# Nanobody design against a Spo0A C-terminal domain-containing protein

The target is the sporulation initiation factor Spo0A C-terminal domain-containing protein from an unclassified Anaerotruncus.

Target sequence: MTETPLQPIYSLKELLRILHISKAYDGYPLLVTAVELAMEDEDRLLRVTKLLYPEIARRHGTSTVCVQKNLRKVIAVCWEHDGKNRIQAISGLCYEQKPTPEIFIGILADYMEKIQRGGKSR

Starting nanobody, numbered sequentially along the chain: QVQLVESGGGLVQPRGSLRLSCAASGFIFGFFYMSWYRQAPGKEREMVSTIRILGGRTNYSDSVKGRFTISRDNAKNTVYLHMNSLKPEDTAVYYCNAKGSDENPWGQGTQVTVSS

Computed backbone of the complex, before any changes:
């Protein structure tokens, strides 16, 4: 298994597959929206309870409590499937504890931005 | 709540060097940015340098570019400001700041004085 096989990656879905984040989880579509919103405006990560979770909830017709619960579940699953090493591979940082949802989303958003800007194009 | 404590300030001659430290009481990877600001007497607080925790991208004010370097030590939860070629205009209280989700702590500051 290569930790950065995402050089040919074309979508966030491929990144999530490599992180062992299944489409079967209710948090999967919420996480996709969360990463896309953070890529549009990184400031959303500085104020997740005001700027991020409510927008995810509105787009998916659910509550902010439900958004938070389902995102936590998906992140916990990722962490249990060798998440420390996978997070280190994509972030370059060694997380000694499971990241918070906002940090996890930030890691994914940063990685996707690097692929879009620096990997194959300038 | 995470506390930030600055150190390393002092009196230095022009063209001298200092290293400021900002020690966090907690895990710095829970923040998105760590920054240095400064405030000279009678002036407004201004940004000096910032480091994005993910990826390590740095930014500097024009007045310090090429002279100051921000860096971090992950094992010590500490961010540094390496100041070279110091000028009297750099005299100020230097503050450390962190930006996390819904949390934005400040340190109490450390005095840097560049004498004639």
């Amino acid at each position: 298994m290569t930790e950065t096989p995402l050089q040919p990656i074309y979508s966030l879905k491929e990144l999530l597959r490599i992180l062992h984040i299944s489409k079967a989880y209710d948090g999967y579509p919420l996480l996709v929206t969360a990463v896309e919103l953070a890529m549009e405006d990184e400031d959303r990560l500085l104020r997740v309870t005001k700027l991020l979770y409510p927008e995810i909830a509105r787009r998916h017709g659910t509550s902010t409590v439900c958004v938070q619960k389902n995102l936590r579940k998906v992140i916990a699953v990722c962490w249990e499937h060798d998440g420390k090493n996978r997070i280190q591979a994509i972030s370059g940082l060694c997380y000694e504890q499971k990241p918070t949802p906002e940090i996890f989303i930030g890691i994914l958003a940063d990685y996707m931005e690097k692929i879009q800007r620096g990997g194959k194009s300038r | 709540q995470v506390q930030l404590v600055e150190s390393g300030g002092g009196l230095v001659q022009p063209r001298g060097s200092l290293r400021l430290s900002c020690a966090a009481s907690g895990f710095i990877f829970g923040f998105f940015y760590m920054s240095w600001y400064r405030q000279a007497p009678g002036k407004e607080r201004e940004m000096v340098s910032t480091i994005r925790i993910l990826g390590g991208r740095t930014n500097y004010s024009d007045s310090v570019k090429g002279r100051f370097t921000i860096s971090r030590d992950n094992a010590k939860n500490t961010v540094y400001l390496h100041m070279n070629s110091l000028k009297p205009e750099d005299t100020a209280v230097y503050y450390c700041n962190a930006k996390g989700s819904d949390e934005n702590p400040w340190g109490q500051g450390t005095q840097v004085t560049v004498s004639s």

All structures and binding effects here come from computation rather than measurement.

Step 1. F29I/Y33H/G100L makes predicted binding much weaker than in the starting design. Originally, F29 in CDR1 rests against the target's L93 and Y95, Y33 hydrogen-bonds to target E42, and G100 in CDR3 grazes target L46. The variant cannot be placed reliably on the target, so the loss cannot be traced to any one change.

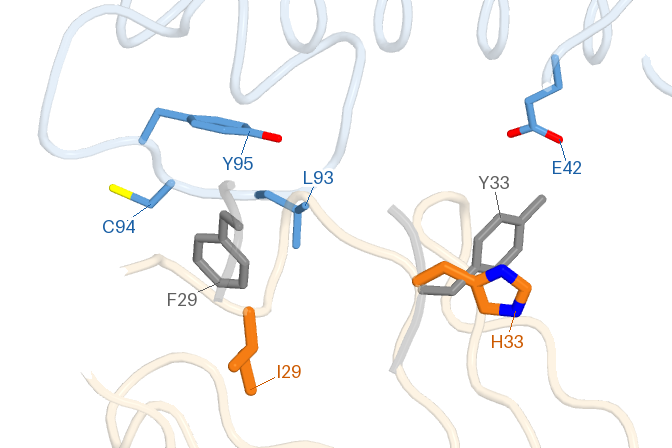
F29I and Y33H near target E42, L93, C94 and Y95, with the variant overlaid on the earlier pose (old side chains gray, new ones orange, target residues blue). In every panel, a dashed line is a polar contact in that particular model; the text counts only contacts that most of the models share.

Step 2. E103R ranks higher than the starting design and is kept. Neither side chain at this CDR3 position holds a steady contact with the target. Nearby, however, binder S101 gains packing and a backbone hydrogen bond with target V48, and binder D102 settles against target R47. The charge reversal may reposition the loop or suit a site bearing acidic residues, but either effect would be indirect.

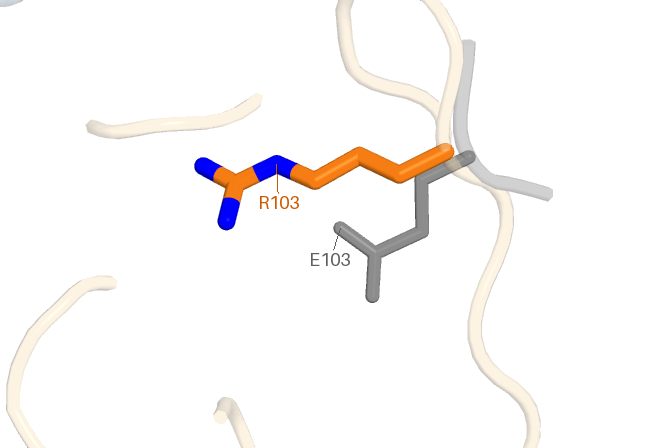
E103R, with no target residue near enough to be drawn.

Step 3. The predicted effect of G30A/F32R/Y33F is strongly negative, and no dependable pose emerges. In the best design so far, G30 brushes the target's I103, while F32 sits against its L45, L46, E102 and I103. Arginine would bring a charge into this largely hydrophobic patch, and F33 lacks the hydroxyl that bonds to target E42. Either could contribute.

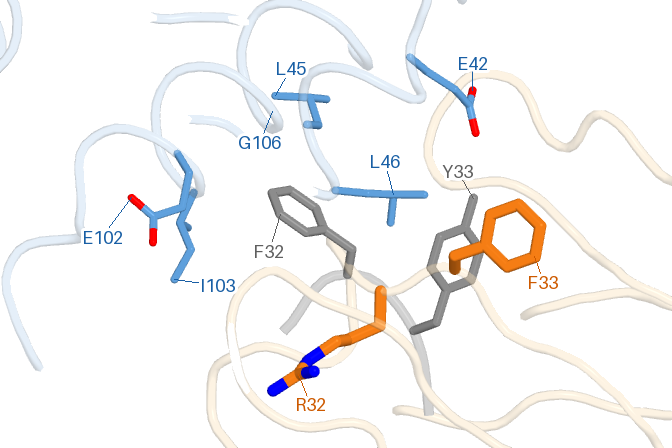
F32R and Y33F with target E42, L45, L46, E102, I103 and G106.

Step 4. F29G/F32L/G100S is superior by the score and becomes the best design so far. G29 gives up the ring's packing on the target's L93–Y95 loop, and its backbone hydrogen-bonds to Y95. L32 covers the same patch as phenylalanine, while S100 lightly touches target L46 and E102. In CDR2, R52 and R57 gain salt bridges to target E113 and E42 respectively, although binder S101 loses its hold on target L45 and V48. Smaller side chains may let CDR1 sit closer, but the credit belongs to the set.

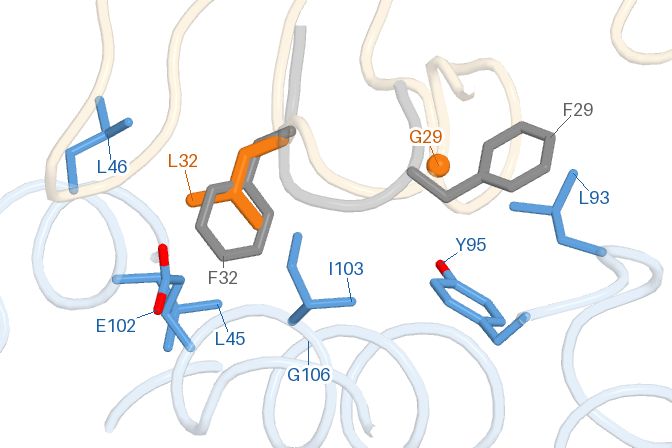
F32L and F29G with target L45, L46, L93, Y95, E102, I103 and G106.

Step 5. With F27M/L32M/K99E, predicted binding is weaker. In CDR1, M27 shifts from the target's C94 and Y95 toward Y95–Q97, and M32 keeps the hydrophobic contacts but loses target E102. In CDR3, E99 packs against target L46, which lysine only grazed. CDR2 gains contact with target L93 but loses its salt bridges to E113, suggesting a less favorable seating of the whole binder.

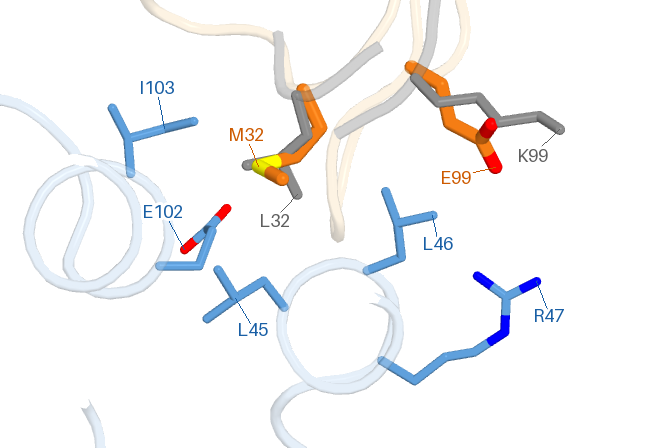
L32M and K99E beside target L45, L46, R47, E102 and I103.

Step 6. G30T/Y33V/K99R is expected to be a stronger binder, and these changes are carried forward. T30, like glycine, only skims the target's I103. V33 gives up the hydrogen bond to target E42 and most of the contact with L46, but binder R52 now packs against E42 and R99 against L46. Binder S101 also recovers its contacts with target V48. The tyrosine's bond is apparently dispensable here, perhaps because neighboring arginines take over its partners.

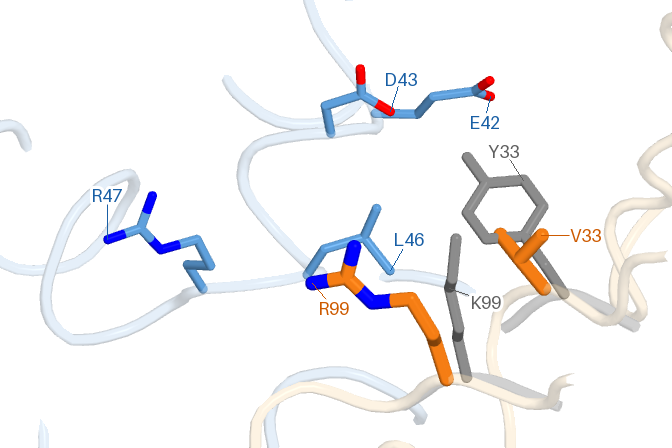
Y33V and K99R near target E42, D43, L46 and R47.

Step 7. L54Y ranks lower than the best design so far. At this CDR2 position, both side chains lie against G106, I107 and D110 on a target helix, so the larger ring finds no new partner. Meanwhile, binder S101 stops packing against target V48. Leucine seems to fit this surface well, and the extra bulk may nudge CDR3 away.

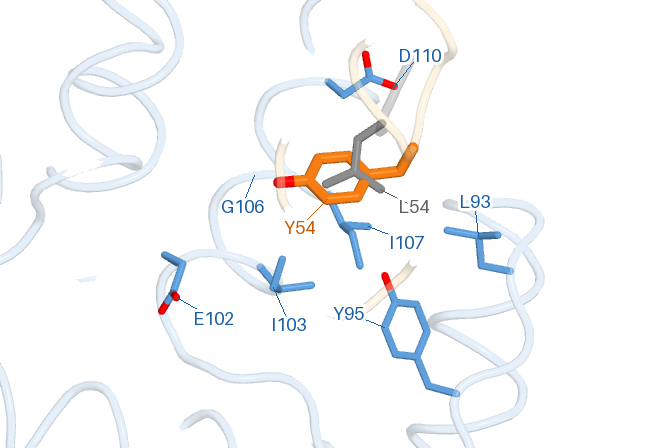
L54Y with target L93, Y95, E102, I103, G106, I107 and D110.

Step 8. G29S/G55R/R103E is inferior by the score. S29 keeps the backbone bond to the target's Y95, adding packing on L93 and Y95 and a hydrogen bond to the C94 backbone. In CDR2, R55 forms salt bridges with target E42, D110 and E113, where glycine only brushed D110. These richer contacts do not explain the result. E103 still has no steady partner, but it undoes the gain of step 2 and may account for some of the loss.

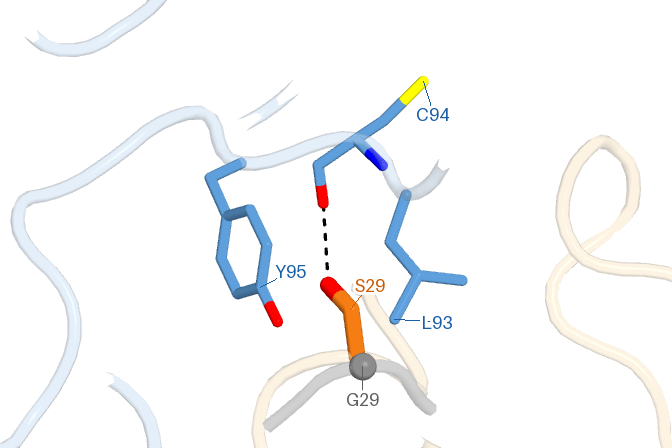
G29S beside target L93, C94 and Y95.

Step 9. The predicted effect of G29V/L54A/D102N is negative. V29 adds packing on the target's L93 and Y95, but binder F27 loses C94 and Y95, and framework N74 loses L93. A54 reaches only target I107, giving up G106 and D110. N102 removes a like-charge pairing between binder D102 and target E102, yet any relief is apparently outweighed by the lost packing.

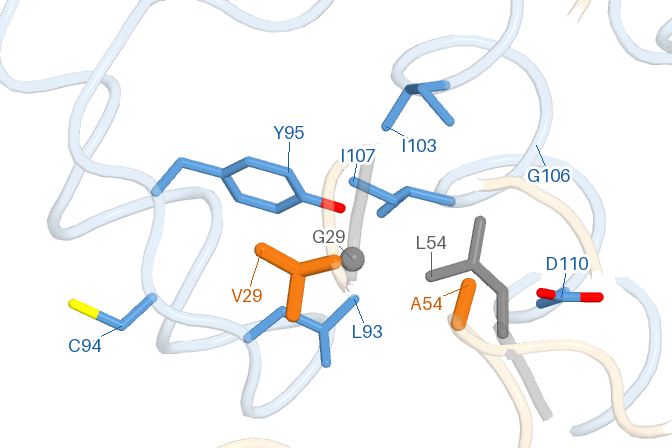
L54A and G29V with target L93, C94, Y95, I103, G106, I107 and D110.

Step 10. F27L/L32E/S101R ranks far lower, and its position on the target is uncertain. Before the changes, F27 leans on the target's C94 and Y95, L32 fills the hydrophobic patch, and S101 hydrogen-bonds to the V48 backbone and to E102. Glutamate at 32 would put a negative charge among nonpolar residues and beside target E102, while arginine may be too long for the serine's place. Neither explanation is tested separately.

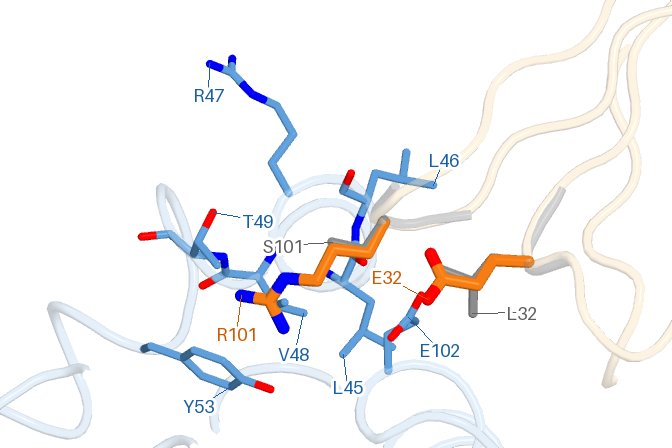
S101R and L32E, overlaid on the earlier pose, with target L45–T49, Y53 and E102.

Step 11. Predicted binding is much weaker for G29L/G55Y/R57H. L29 keeps the backbone bond and packs against the target's L93 and Y95, but binder F27 loses C94 and binder N74 loses L93. Y55 adds packing on target E42 and D110. H57, shorter than arginine and mostly uncharged, trades the salt bridge to E42 for a faint touch. The new packing seems a poor exchange for what is lost.

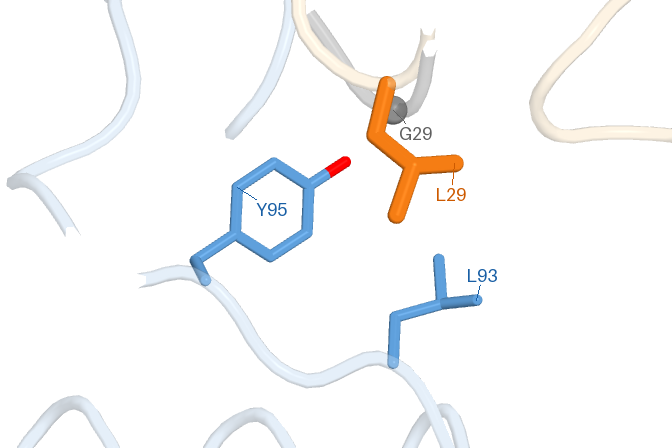
G29L next to target L93 and Y95.

Step 12. F27M leaves predicted binding essentially unchanged, and F27 stays. Methionine still lies against the target's Y95, though it no longer reaches C94. This suggests that a flexible hydrophobic side chain can stand in for the ring, and that the loss in step 5 owes more to the other changes.

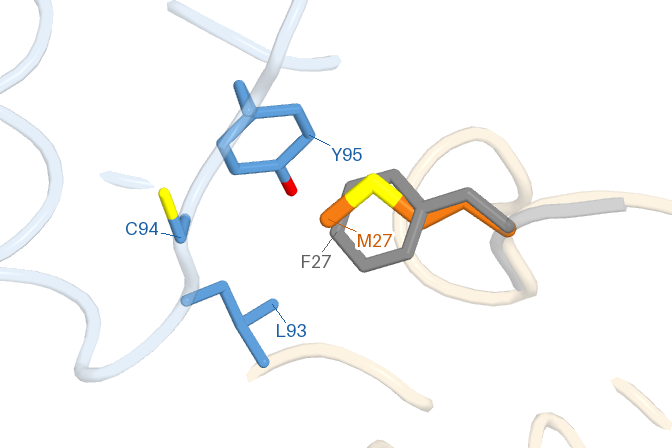
F27M with target L93, C94 and Y95.

Step 13. G29L/M34V/R99K is expected to be a weaker binder. L29 again settles on the target's L93 and Y95, while binder F27 loses C94 and binder N74 loses L93. Position 34 in CDR1 has no steady target contact with either side chain, and K99 only grazes target L46, where arginine packed. The recurring pattern suggests that leucine at 29 displaces its neighbors.

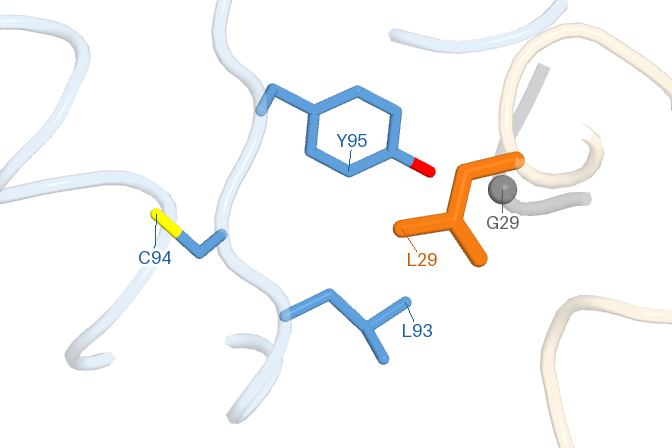
G29L alongside target L93, C94 and Y95.

Step 14. L32G is inferior by the score. Leucine packs against the target's L45, L46, E102 and I103, whereas glycine makes only faint contact with L46 and I103. Binder V33 moves onto L46, and binder R99 comes close to the like charge of target R47. This single change points to the value of filling the patch with a nonpolar side chain.

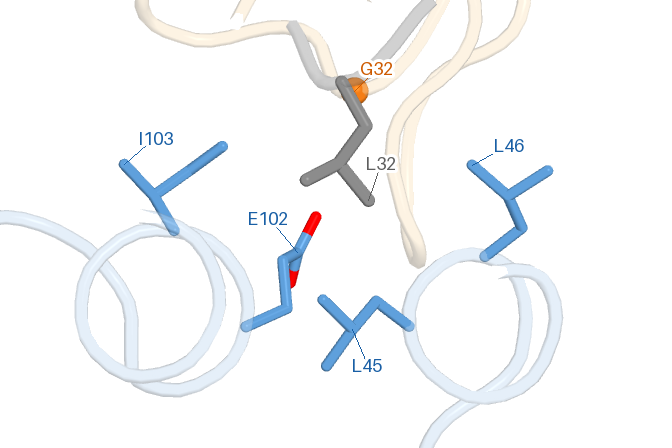
L32G at the patch formed by target L45, L46, E102 and I103.

Step 15. For G29L/T30R/V33Y, the predicted effect is strongly negative. Y33 restores the hydrogen bond to the target's E42 and the packing on L46, while R30 only skims target T100 and I103. L29 packs on target L93 and Y95, again with binder F27 and N74 losing contacts on that loop. The contacts do not explain the size of the drop, but the changes overwrite much of the CDR1 built in steps 4 and 6.

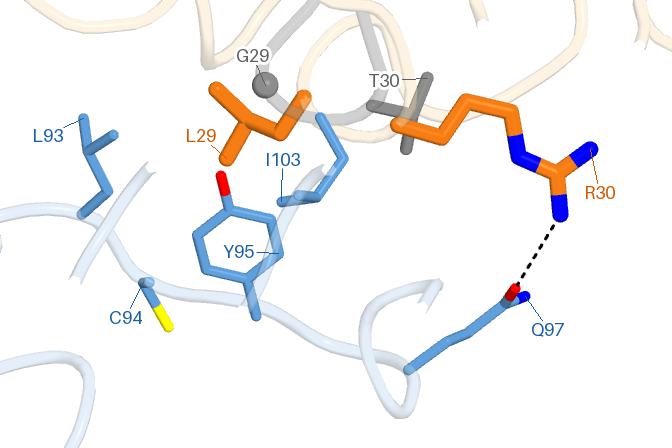
G29L and T30R near target L93, C94, Y95, Q97 and I103.

Step 16. G29F/T30G/S100G, which restores three starting residues, ranks far lower. F29 packs on the target's Y95 without glycine's backbone bond, and binder F27 loses both C94 and Y95. G30 and G100 have no steady contact, and binder S101 loses its bond to the target's V48 backbone. CDR2 gains contacts with target L93 and D110, so the binder appears to shift at the expense of its other loops.

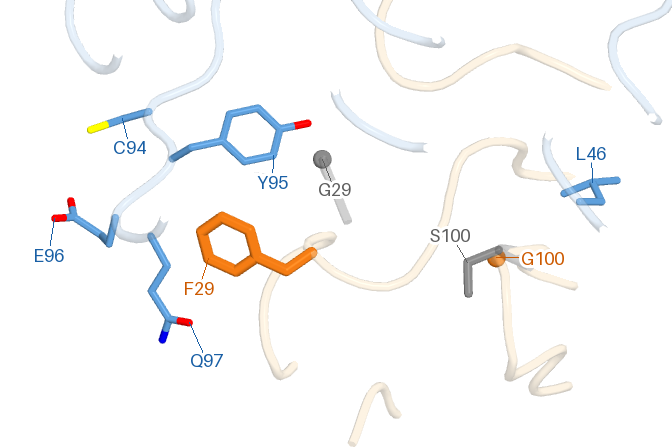
G29F and S100G, with the old binder overlaid on the new pose, near target L46 and C94–Q97.

Step 17. R99K is about level by the score, so R99 is retained. Lysine keeps the positive charge but touches the target's L46 more lightly than arginine. That packing seems to matter little, which suggests that the gain in step 6 comes mainly from positions 30 and 33.

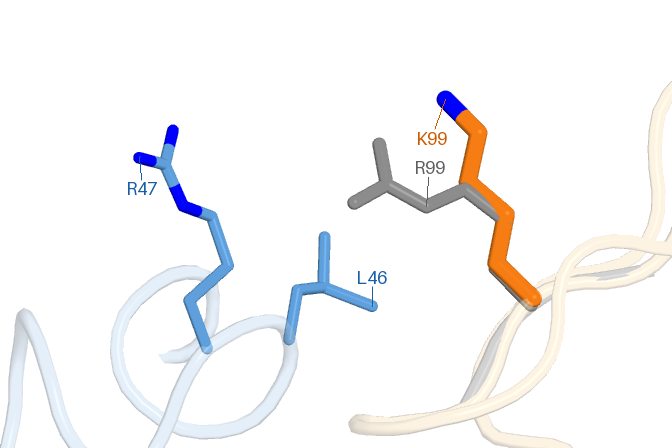
R99K beside target L46 and R47.

Step 18. G29L/R99K/R103E is expected to be a much weaker binder. K99 packs against the target's L46 here, and E103 has no steady contact. L29 lies on target L93 and Y95, once more with binder F27 losing C94 and binder N74 losing L93. Since R99K alone makes little difference, the likely causes are crowding at 29 and the reversed charge at 103.

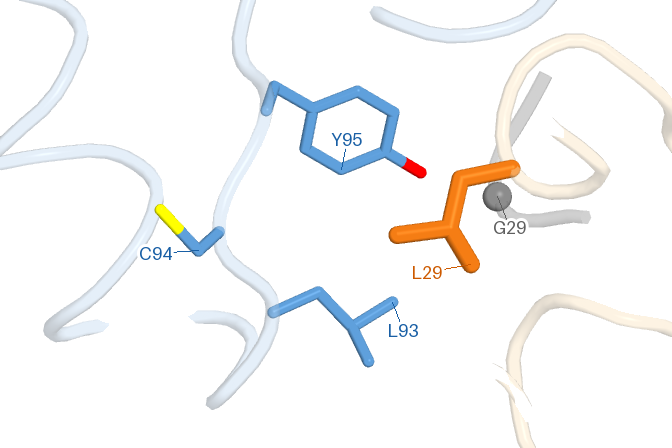
G29L with target L93, C94 and Y95.

The best design overall comes from step 6 and carries F29G/G30T/F32L/Y33V/K99R/G100S/E103R. Its modelled interface is confident, and its predicted binding is much stronger than that of the starting nanobody.

Final sequence: QVQLVESGGGLVQPRGSLRLSCAASGFIGTFLVMSWYRQAPGKEREMVSTIRILGGRTNYSDSVKGRFTISRDNAKNTVYLHMNSLKPEDTAVYYCNARSSDRNPWGQGTQVTVSS

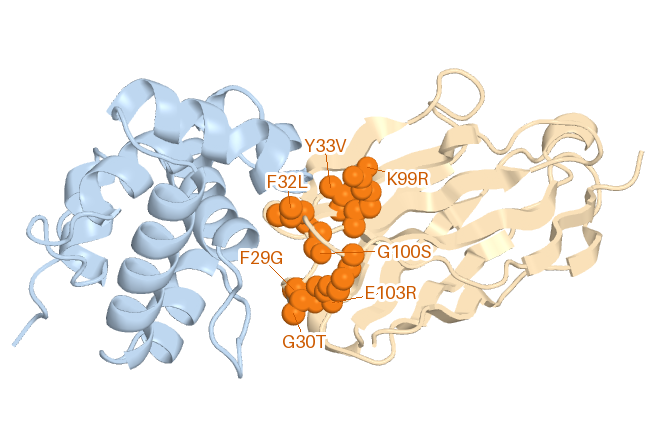
The final complex, with the target pale blue, the binder pale orange and side chains that differ from the start as orange spheres.

Against this target, the predictions favor compact hydrophobic side chains on the helical surface. Binder L32 fills the patch at target L45, L46, E102 and I103, and binder L54 covers G106, I107 and D110. Glycine at 32 and tyrosine at 54 each weaken predicted binding, and both variants with a charge at 32 rank far lower.

At the target's L93–Y95 loop, the predictions favor glycine at binder position 29, bonded to Y95 through its backbone, with phenylalanine or methionine at 27. Every replacement of G29 ranks lower, though always alongside other changes. Binder T30, V33 and S100 touch the target only lightly but belong to the favored combinations.

Around the edge, the predictions favor binder R52 and R57 paired with target E42, the small polar S101 bonded to the target's V48 backbone, arginine or lysine at 99, and arginine over glutamate at 103 despite its lack of a steady contact. The main things to avoid are bulk at 29, an empty or charged position 32, and new contacts that come at the cost of established ones.